Substitutions in a nanobody directed at a Gemmatimonadota phosphatase domain protein

A binder at this site has to cover aromatic and aliphatic side chains while accommodating the charged groups among them. The surface is largely helical and belongs to a phosphotyrosine protein phosphatase I domain-containing protein from Gemmatimonadota. All structures here are predicted, and every binding outcome is computed from them rather than measured.

Target sequence: MTGRPFRVLFLCTGNSARSQMAEALLNWKGKGRFEVESAGSRPADRVNPLAIEMLRQYDIPWRGRAPRGVDGLERQPWDFVITVCDRAKESCPIFPGQPMLAHWGMPDPAEVDGDEPTKRAAFRDAFLLISRRIDLLLALPLEKLERLALDARLQAIGEGRQRA

Starting nanobody (VHH): QVQLVESGGGLVQAGGSLRLSCAASGFTFRMLDVWWYRQAPGKEREWVAAITLGDGSTWYADSVKGRFTISRDNAKNTVYLQMNSLKPEDTAVYYCNVSVYSSGGLFRAYWGQGTQVTVSA

This is the structural model for those sequences.
Amino acid sequence: MTGRPFRVLFLCTGNSARSQMAEALLNWKGKGRFEVESAGSRPADRVNPLAIEMLRQYDIPWRGRAPRGVDGLERQPWDFVITVCDRAKESCPIFPGQPMLAHWGMPDPAEVDGDEPTKRAAFRDAFLLISRRIDLLLALPLEKLERLALDARLQAIGEGRQRA
Amino acid sequence: QVQLVESGGGLVQAGGSLRLSCAASGFTFRMLDVWWYRQAPGKEREWVAAITLGDGSTWYADSVKGRFTISRDNAKNTVYLQMNSLKPEDTAVYYCNVSVYSSGGLFRAYWGQGTQVTVSA
């Protein structure tokens, strides 16, 4: 079929919620087409249990990997580097090979105050937004678009968060 | 492509019961979860109860725990909210929000139009 899969890195601050769900979702939905990793600029101690639970509830496989920093990953060749929280965009390292950079920022569901059902609703909303953005990415003719057109479309996907 | 119909609302006296239904129909989909919300006059929409259709796990807001029970009929693509021991504070329009896995590998969430529940003293 094609040569090698597209390599995608999702970045967040803690690598404990949004980026973990994004990694799992794209690995599953893009099976055979994508190799996906995630990391954080200030990795948390553990993956948020609600992120793990969302993946289980939607039957999305999760690799079980703890939050990690970008060390070592920034030296690998990436096709796409996508930030999923506002602060990760500002601390994104320089990557070799000029990967396509995009910002898909969204509210942090882990910072929602309230009882457990309120926190679960926030994580469900985050999961669904991430899933929709990944569906938009997968609908693009990635192998055929010129770099400037692809960049514009990737940025537009992140702007849709306001409509979720 | 997915249509939702809530039903089962109405007027009931305090202490009474109602059973709400949320029925999904359409072409080629699988229901993943159902979340019930309610919105009282002049208030923000609030979460009430949820069920995952894979493992059947359920969650309830503290204000309804022990009084409301969510259940499912997967063959009919329908989820029920049994509301017992109703109080005037339960008066609201009740909405279901259903996430589905549809053809093309898409996760989508849909809102119903709502059904009125009125609990008189």
């Amino acid at each position: 079929m094609t040569g090698r899969p597209f390599r995608v890195l999702f970045l967040c601050t803690g690598n404990s919620a949004r980026s973990q769900m994004a990694e799992a979702l794209l690995n599953w939905k893009g099976k055979g087409r994508f190799e996906v990793e995630s990391a954080g600029s200030r990795p948390a101690d553990r993956v948020n249990p609600l992120a793990i639970e969302m993946l289980r509830q939607y039957d999305i496989p999760w690799r079980g990997r703890a939050p990690r920093g970008v060390d070592g990953l920034e030296r690998q060749p990436w096709d796409f580097v996508i930030t999923v929280c506002d602060r990760a965009k500002e601390s994104c390292p320089i990557f070799p090979g000029q990967p396509m950079l995009a910002h898909w920022g969204m509210p942090d569901p882990a910072e929602v105050d309230g009882d457990e059902p309120t926190k679960r609703a926030a994580f469900r909303d985050a999961f669904l937004l991430i899933s929709r953005r990944i569906d938009l990415l997968l609908a693009l003719p990635l192998e055929k678009l010129e770099r400037l057109a692809l960049d514009a479309r990737l940025q537009a996907i992140g702007e849709g968060r306001q409509r979720a | 492509q997915v249509q939702l119909v809530e039903s089962g609302g109405g007027l009931v006296q305090a202490g009474g019961s109602l059973r709400l239904s949320c029925a999904a129909s359409g072409f080629t989909f699988r229901m993943l979860d159902v979340w019930w919300y309610r919105q009282a006059p002049g208030k923000e929409r609030e979460w009430v109860a949820a069920i995952t259709l894979g493992d059947g796990s359920t969650w309830y807001a503290d204000s309804v725990k022990g009084r409301f029970t969510i259940s499912r009929d997967n063959a009919k693509n329908t989820v029920y909210l049994q509301m017992n021991s109703l109080k005037p504070e339960d008066t609201a329009v009740y909405y279901c929000n259903v996430s589905v896995y549809s053809s093309g590998g898409l996760f989508r969430a849909y809102w119903g139009q709502g059904t009125q529940v009125t609990v008189s003293a």

Numbering runs sequentially along each chain, without an antibody scheme. Initially, the binder's CDR1 meets target Tyr58 and the helix bearing Arg124, while CDR3 reaches target Trp28, Lys29 and Phe127. Each trial modifies the baseline, the best design so far, and all substitutions are in the binder.

Trial 1. Ala109Asp replaces a CDR3 residue that grazes target Arg124 and Leu128. The variant is a poorer predicted binder and is discarded. It cannot be placed reliably, so contacts offer no explanation.

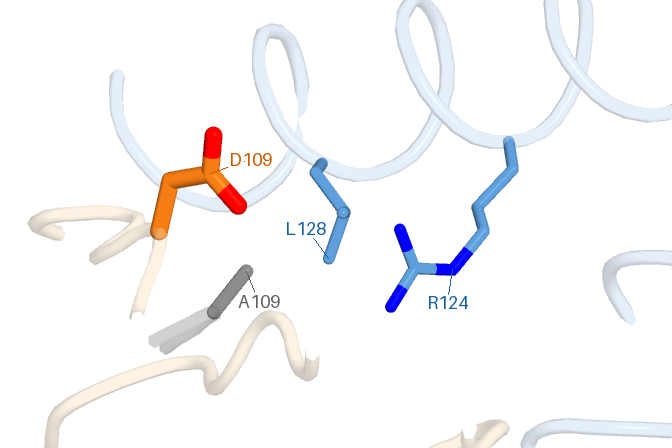
Ala109Asp superimposed on the baseline pose, with the old side chain gray, the new one orange, and target Arg124 and Leu128 blue. In every panel, a dashed line is a polar contact in that particular model; the text goes by what most predictions agree on, which may be fewer bonds.

Trial 2. Arg108Trp changes a CDR3 residue in marginal contact with target Arg132. Predicted binding is stronger, and this becomes the baseline. Tryptophan also only brushes Arg132, and binder Phe107 loses its packing against target Trp28. Relief of repulsion between the arginines may account for the gain.

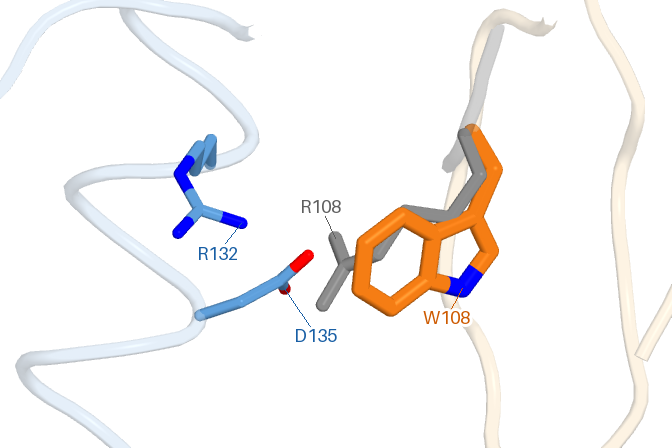
Arg108Trp with target Arg132 and Asp135.

Trial 3. Trp59Asn replaces a CDR2 ring resting against target Arg120. It is predicted to be strongly deleterious and is dropped. No dependable pose emerges; a small amide probably cannot replace the broad surface that indole offers arginine.

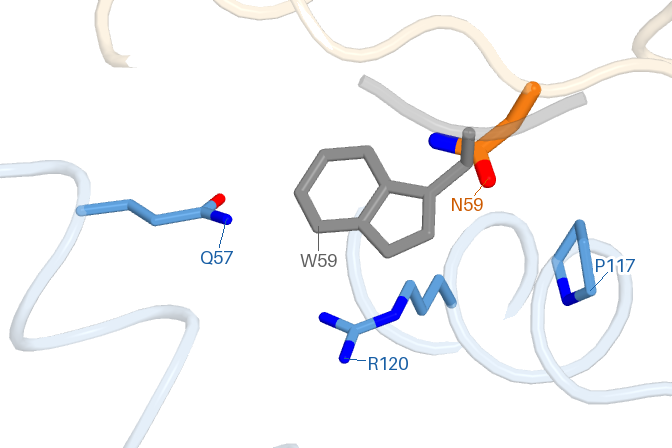
Trp59Asn with target Gln57, Pro117 and Arg120.

Trial 4. Ser99Val/Val100Gly/Phe107Ile/Trp108Lys alters CDR3. Binder Ser99 contacts and hydrogen-bonds to target Tyr58, Val100 has no steady partner, Phe107 lies against target Lys29, Tyr58, Ile60 and Phe127, and Trp108 grazes target Arg132. The variant is a better predicted binder and becomes the baseline. Val99 packs against target Tyr58 and Leu128, Ile107 retains target Tyr58 and Ile60, and Lys108 brushes target Asp135. Binder Asp33 and Tyr37 gain hydrogen bonds to target Gln57 and Asp125, respectively, while other contacts lapse, including binder Gly105's backbone bond to target Lys29. Nonpolar packing by Val99 may contribute, but no substitution is isolated.

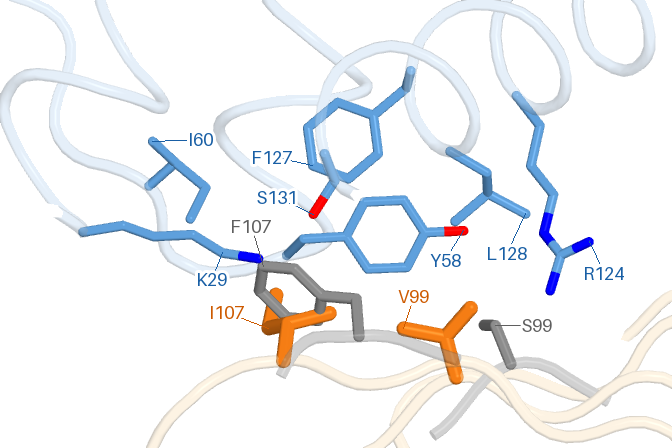
Phe107Ile and Ser99Val with target residues including Tyr58, Ile60 and Leu128.

Trial 5. In Thr52Asn/Ser103Arg/Ala109Asp, the outgoing CDR2 threonine grazes target Gln57, the CDR3 serine has no steady contact, and the alanine grazes target Leu128. Predicted binding is much stronger, and all three are carried forward. Asn52 and Arg103 gain no contacts, whereas Asp109 packs against target Leu128 and forms a salt bridge with target Arg132. That bridge plausibly helps, but Ala109Asp alone is predicted to be harmful in trial 1, so any benefit seems to depend on the accompanying or intervening substitutions.

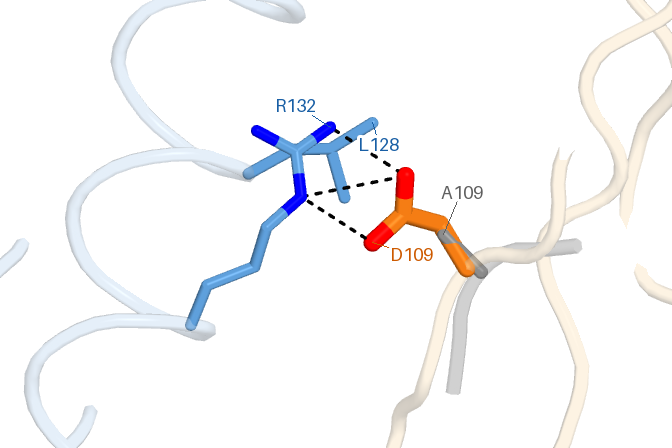
Ala109Asp with target Leu128 and Arg132.

Trial 6. Trp35Ser/Tyr101Leu/Gly104Ala/Asp109Gly spans CDR1 and CDR3. Binder Trp35 covers target Arg120, Ala121 and Arg124, Tyr101 hydrogen-bonds to target Asp59, Gly104 has no steady partner, and Asp109 pairs with target Arg132. The set is predicted to be very harmful and is discarded. No reliable pose results, possibly because both the indole surface and the salt bridge are removed.

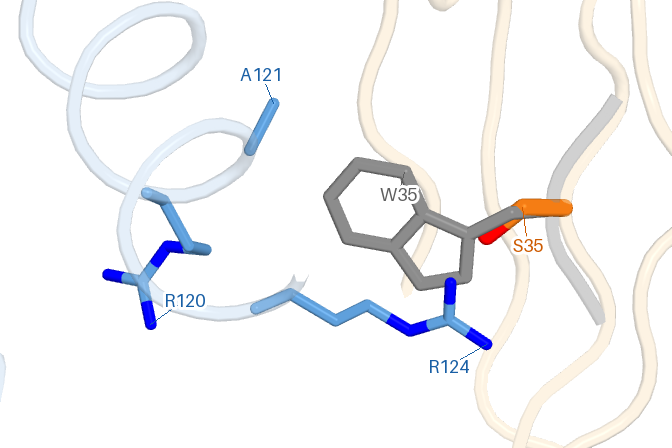
Trp35Ser overlaid on the baseline pose with target Arg120, Ala121 and Arg124.

Trial 7. Trp35Phe changes only the ring covering target Arg120, Ala121 and Arg124. Predicted binding is far weaker, so the baseline stands. The pose shifts, placing Phe35 against target Pro117, Ala121 and Arg124. Binder Asp33 loses target Tyr58 and trades its salt bridge with target Arg124 for one with Arg120. The larger indole apparently keeps this neighboring polar network aligned.

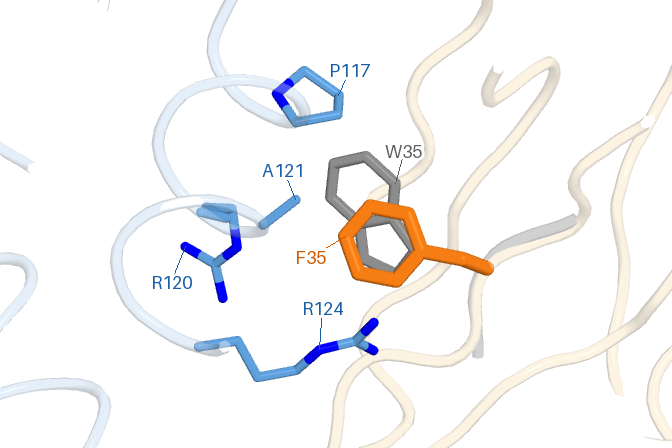
Trp35Phe, with the old binder overlaid on the new pose, beside target Pro117, Arg120, Ala121 and Arg124.

Trial 8. Val99Asp/Tyr101Arg/Ile107Phe alters CDR3. The valine contacts target Tyr58 and Leu128, the tyrosine bonds to target Asp59, and the isoleucine now meets target Trp28 and Tyr58, with a backbone hydrogen bond to target Lys29. The variant is a far poorer predicted binder and is dropped. Its placement is uncertain; burying a carboxylate in valine's nonpolar surroundings is one likely cost.

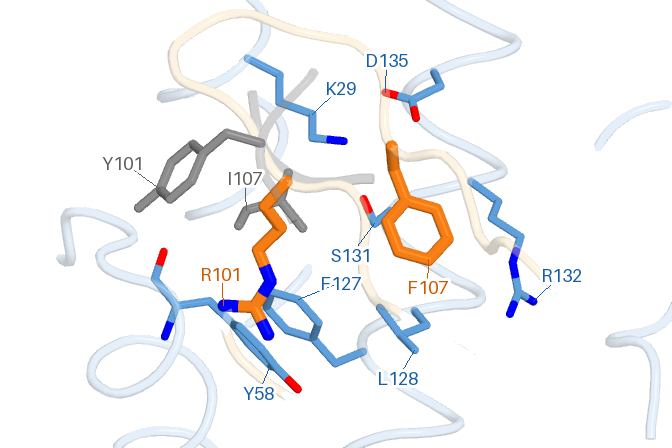
Ile107Phe and Tyr101Arg overlaid on the baseline pose, with target residues including Lys29, Tyr58 and Phe127.

Trial 9. Trp35Tyr/Asn97Leu/Ile107Tyr/Asp109Gln replaces a CDR3 asparagine hydrogen-bonded to target Arg124, together with the tryptophan covering that arginine, the isoleucine against target Trp28 and the aspartate paired with target Arg132. It is predicted to be strongly deleterious and is not retained. No trustworthy pose is found. Disturbing both partners of Arg124 may matter, although the effects cannot be separated.

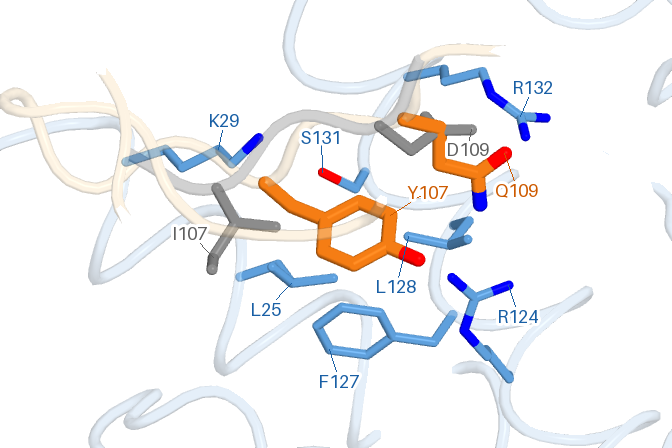
Ile107Tyr and Asp109Gln overlaid on the baseline pose, with target residues including Lys29, Leu128 and Arg132.

Trial 10. Leu32Phe enlarges a CDR1 side chain lying against target Tyr58. It is predicted to be neutral, and leucine stays. Phenylalanine keeps that contact and also reaches target Asp59, suggesting room for a larger hydrophobic group without evident reward.

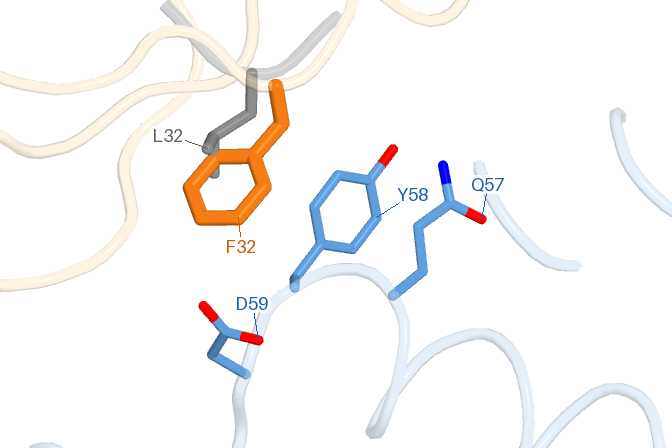
Leu32Phe with target Gln57, Tyr58 and Asp59.

Trial 11. Asp33Gln replaces the CDR1 residue that hydrogen-bonds to target Gln57 and Tyr58, packs against the latter, and forms a salt bridge with target Arg124. Predicted binding is much weaker, and aspartate stays. The variant has no reliable pose; either lost charge or added length could be responsible.

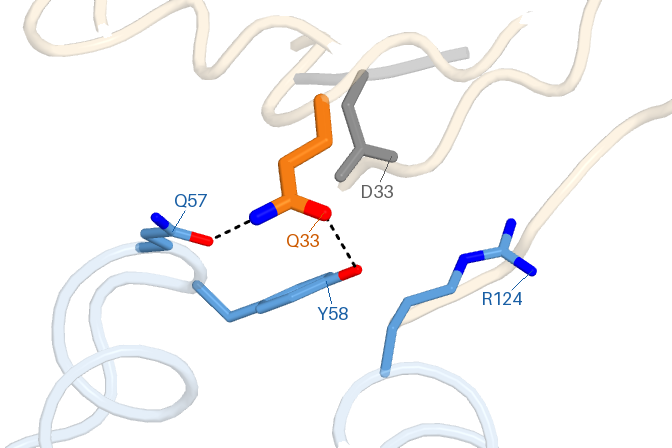
Asp33Gln with target Gln57, Tyr58 and Arg124.

Trial 12. Ile107Leu moves a branch point in the residue contacting target Trp28, Lys29 and Tyr58. It is predicted to be harmless, and the baseline is unchanged. Leucine keeps the backbone bond and packs against target Tyr58 and Phe127. Binder Tyr101 switches its hydrogen bond from target Asp59 to the Tyr58 backbone, while binder Leu106 loses target Trp28 and Lys29. These changes appear to balance.

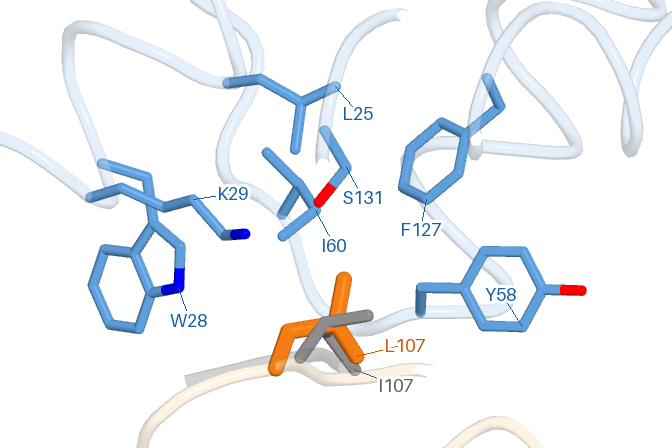
Ile107Leu with target residues including Trp28, Lys29, Tyr58 and Phe127.

Trial 13. Asp33Asn puts a similarly sized amide in place of the carboxylate linking target Gln57, Tyr58 and Arg124. The variant is a much poorer predicted binder and is discarded. It cannot be positioned reliably. With trial 11, this points to negative charge as the important property.

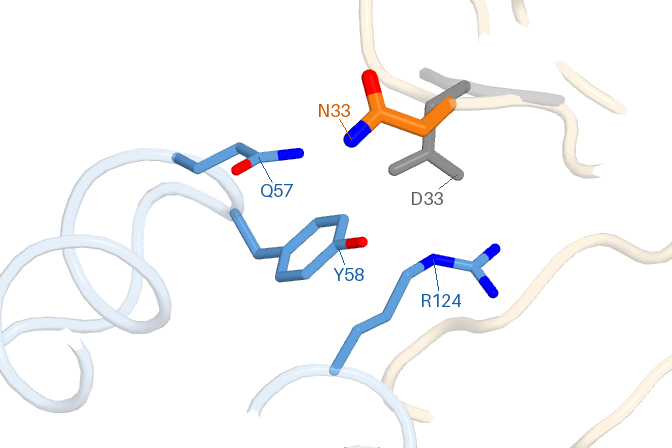
Asp33Asn overlaid on the baseline pose with target Gln57, Tyr58 and Arg124.

Trial 14. Phe29Ser/Asp33Ala/Ile107Leu/Asp109Glu changes a CDR1 phenylalanine without steady target contact, the aspartates paired with target Arg124 and Arg132, and the isoleucine against target Trp28. Predicted binding is far weaker, leaving the baseline in place. The pose is unresolved. Since Ile107Leu alone is tolerated, loss of the Asp33 charge is the leading suspect, though the others may contribute.

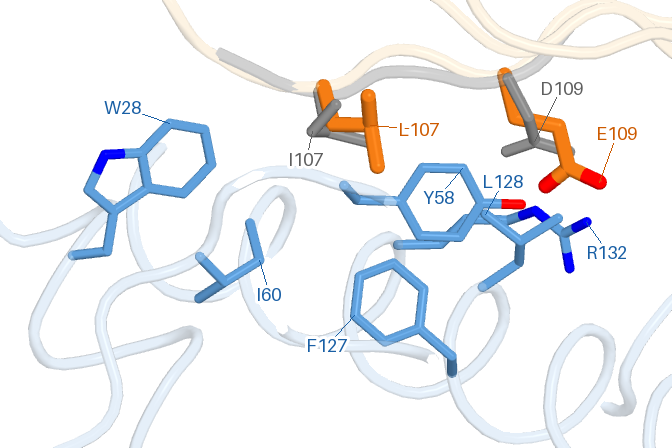
Ile107Leu and Asp109Glu overlaid on the baseline pose, with target residues including Trp28, Tyr58 and Arg132.

Trial 15. Asp33Asn/Trp35Leu/Asn97Asp/Tyr101Phe replaces residues surrounding target Arg124 and the tyrosine bonded to target Asp59. The combination is predicted to be very harmful and is dropped. No dependable pose is obtained. A new carboxylate at binder position 97 apparently cannot offset the accompanying changes.

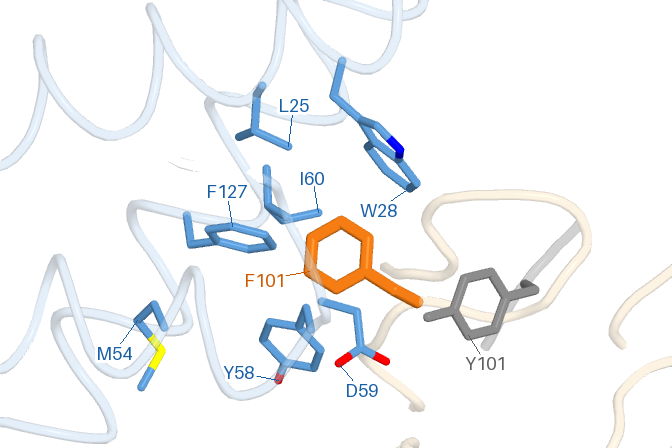
Tyr101Phe overlaid on the baseline pose, with target residues including Trp28, Tyr58 and Asp59.

Trial 16. Asp33Leu/Val99Asp/Gly105Val/Ile107Pro replaces the aspartate, valine and isoleucine around target Tyr58, plus a CDR3 glycine grazing target Trp28. Predicted binding is much weaker, and the variant is discarded. Its placement is unreliable. Losing the Asp33 charge could suffice, while a buried Asp99 or proline's backbone constraint may add to the cost.

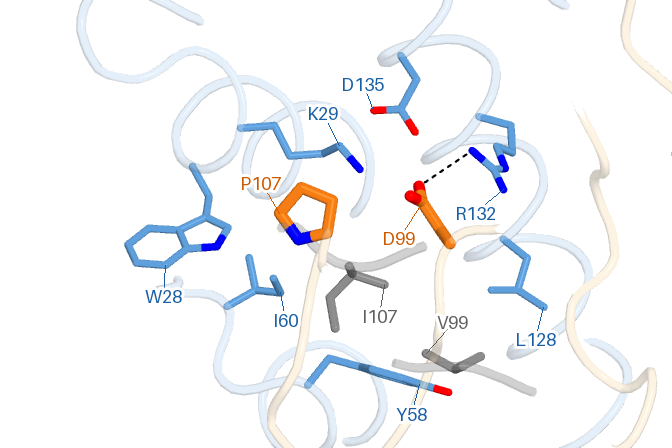
Ile107Pro and Val99Asp with target residues including Trp28, Lys29, Tyr58 and Leu128.

The best design is that of trial 5, a far better predicted binder than the start, with a confidently modelled interface. It carries Thr52Asn/Ser99Val/Val100Gly/Ser103Arg/Phe107Ile/Arg108Lys/Ala109Asp.

Final sequence: QVQLVESGGGLVQAGGSLRLSCAASGFTFRMLDVWWYRQAPGKEREWVAAINLGDGSTWYADSVKGRFTISRDNAKNTVYLQMNSLKPEDTAVYYCNVVGYSRGGLIKDYWGQGTQVTVSA

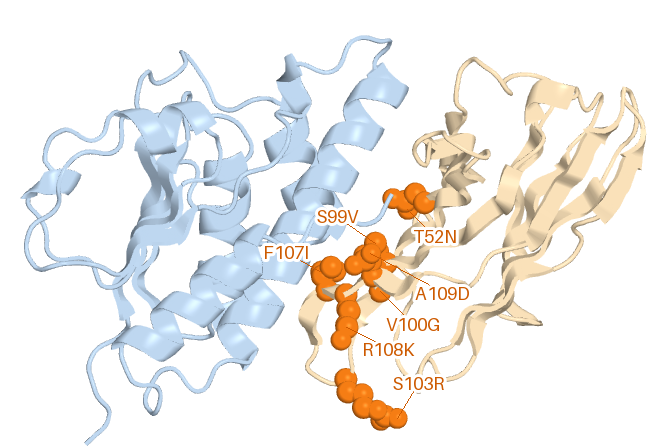
The final complex, with the target pale blue, the binder pale orange, and side chains differing from the start as orange spheres.

The predictions favor a binder organized around target Tyr58 and Arg124. Binder Asp33 links them through its carboxylate, and Tyr37 and Asn97 add hydrogen bonds to the arginine. Tryptophans at binder positions 35 and 59 supply broad surfaces against the helix bearing target Arg120. Binder positions 32 and 107 suit hydrophobic side chains, accepting leucine or phenylalanine and isoleucine or leucine, respectively. Nonpolar Val99 against target Tyr58 and Leu128, and acidic Asp109 facing target Arg132, are favored only as parts of combinations. The clearest changes to avoid are neutralizing binder Asp33 and shrinking either tryptophan; aspartate at position 99 also looks unfavorable, though it is never tested alone.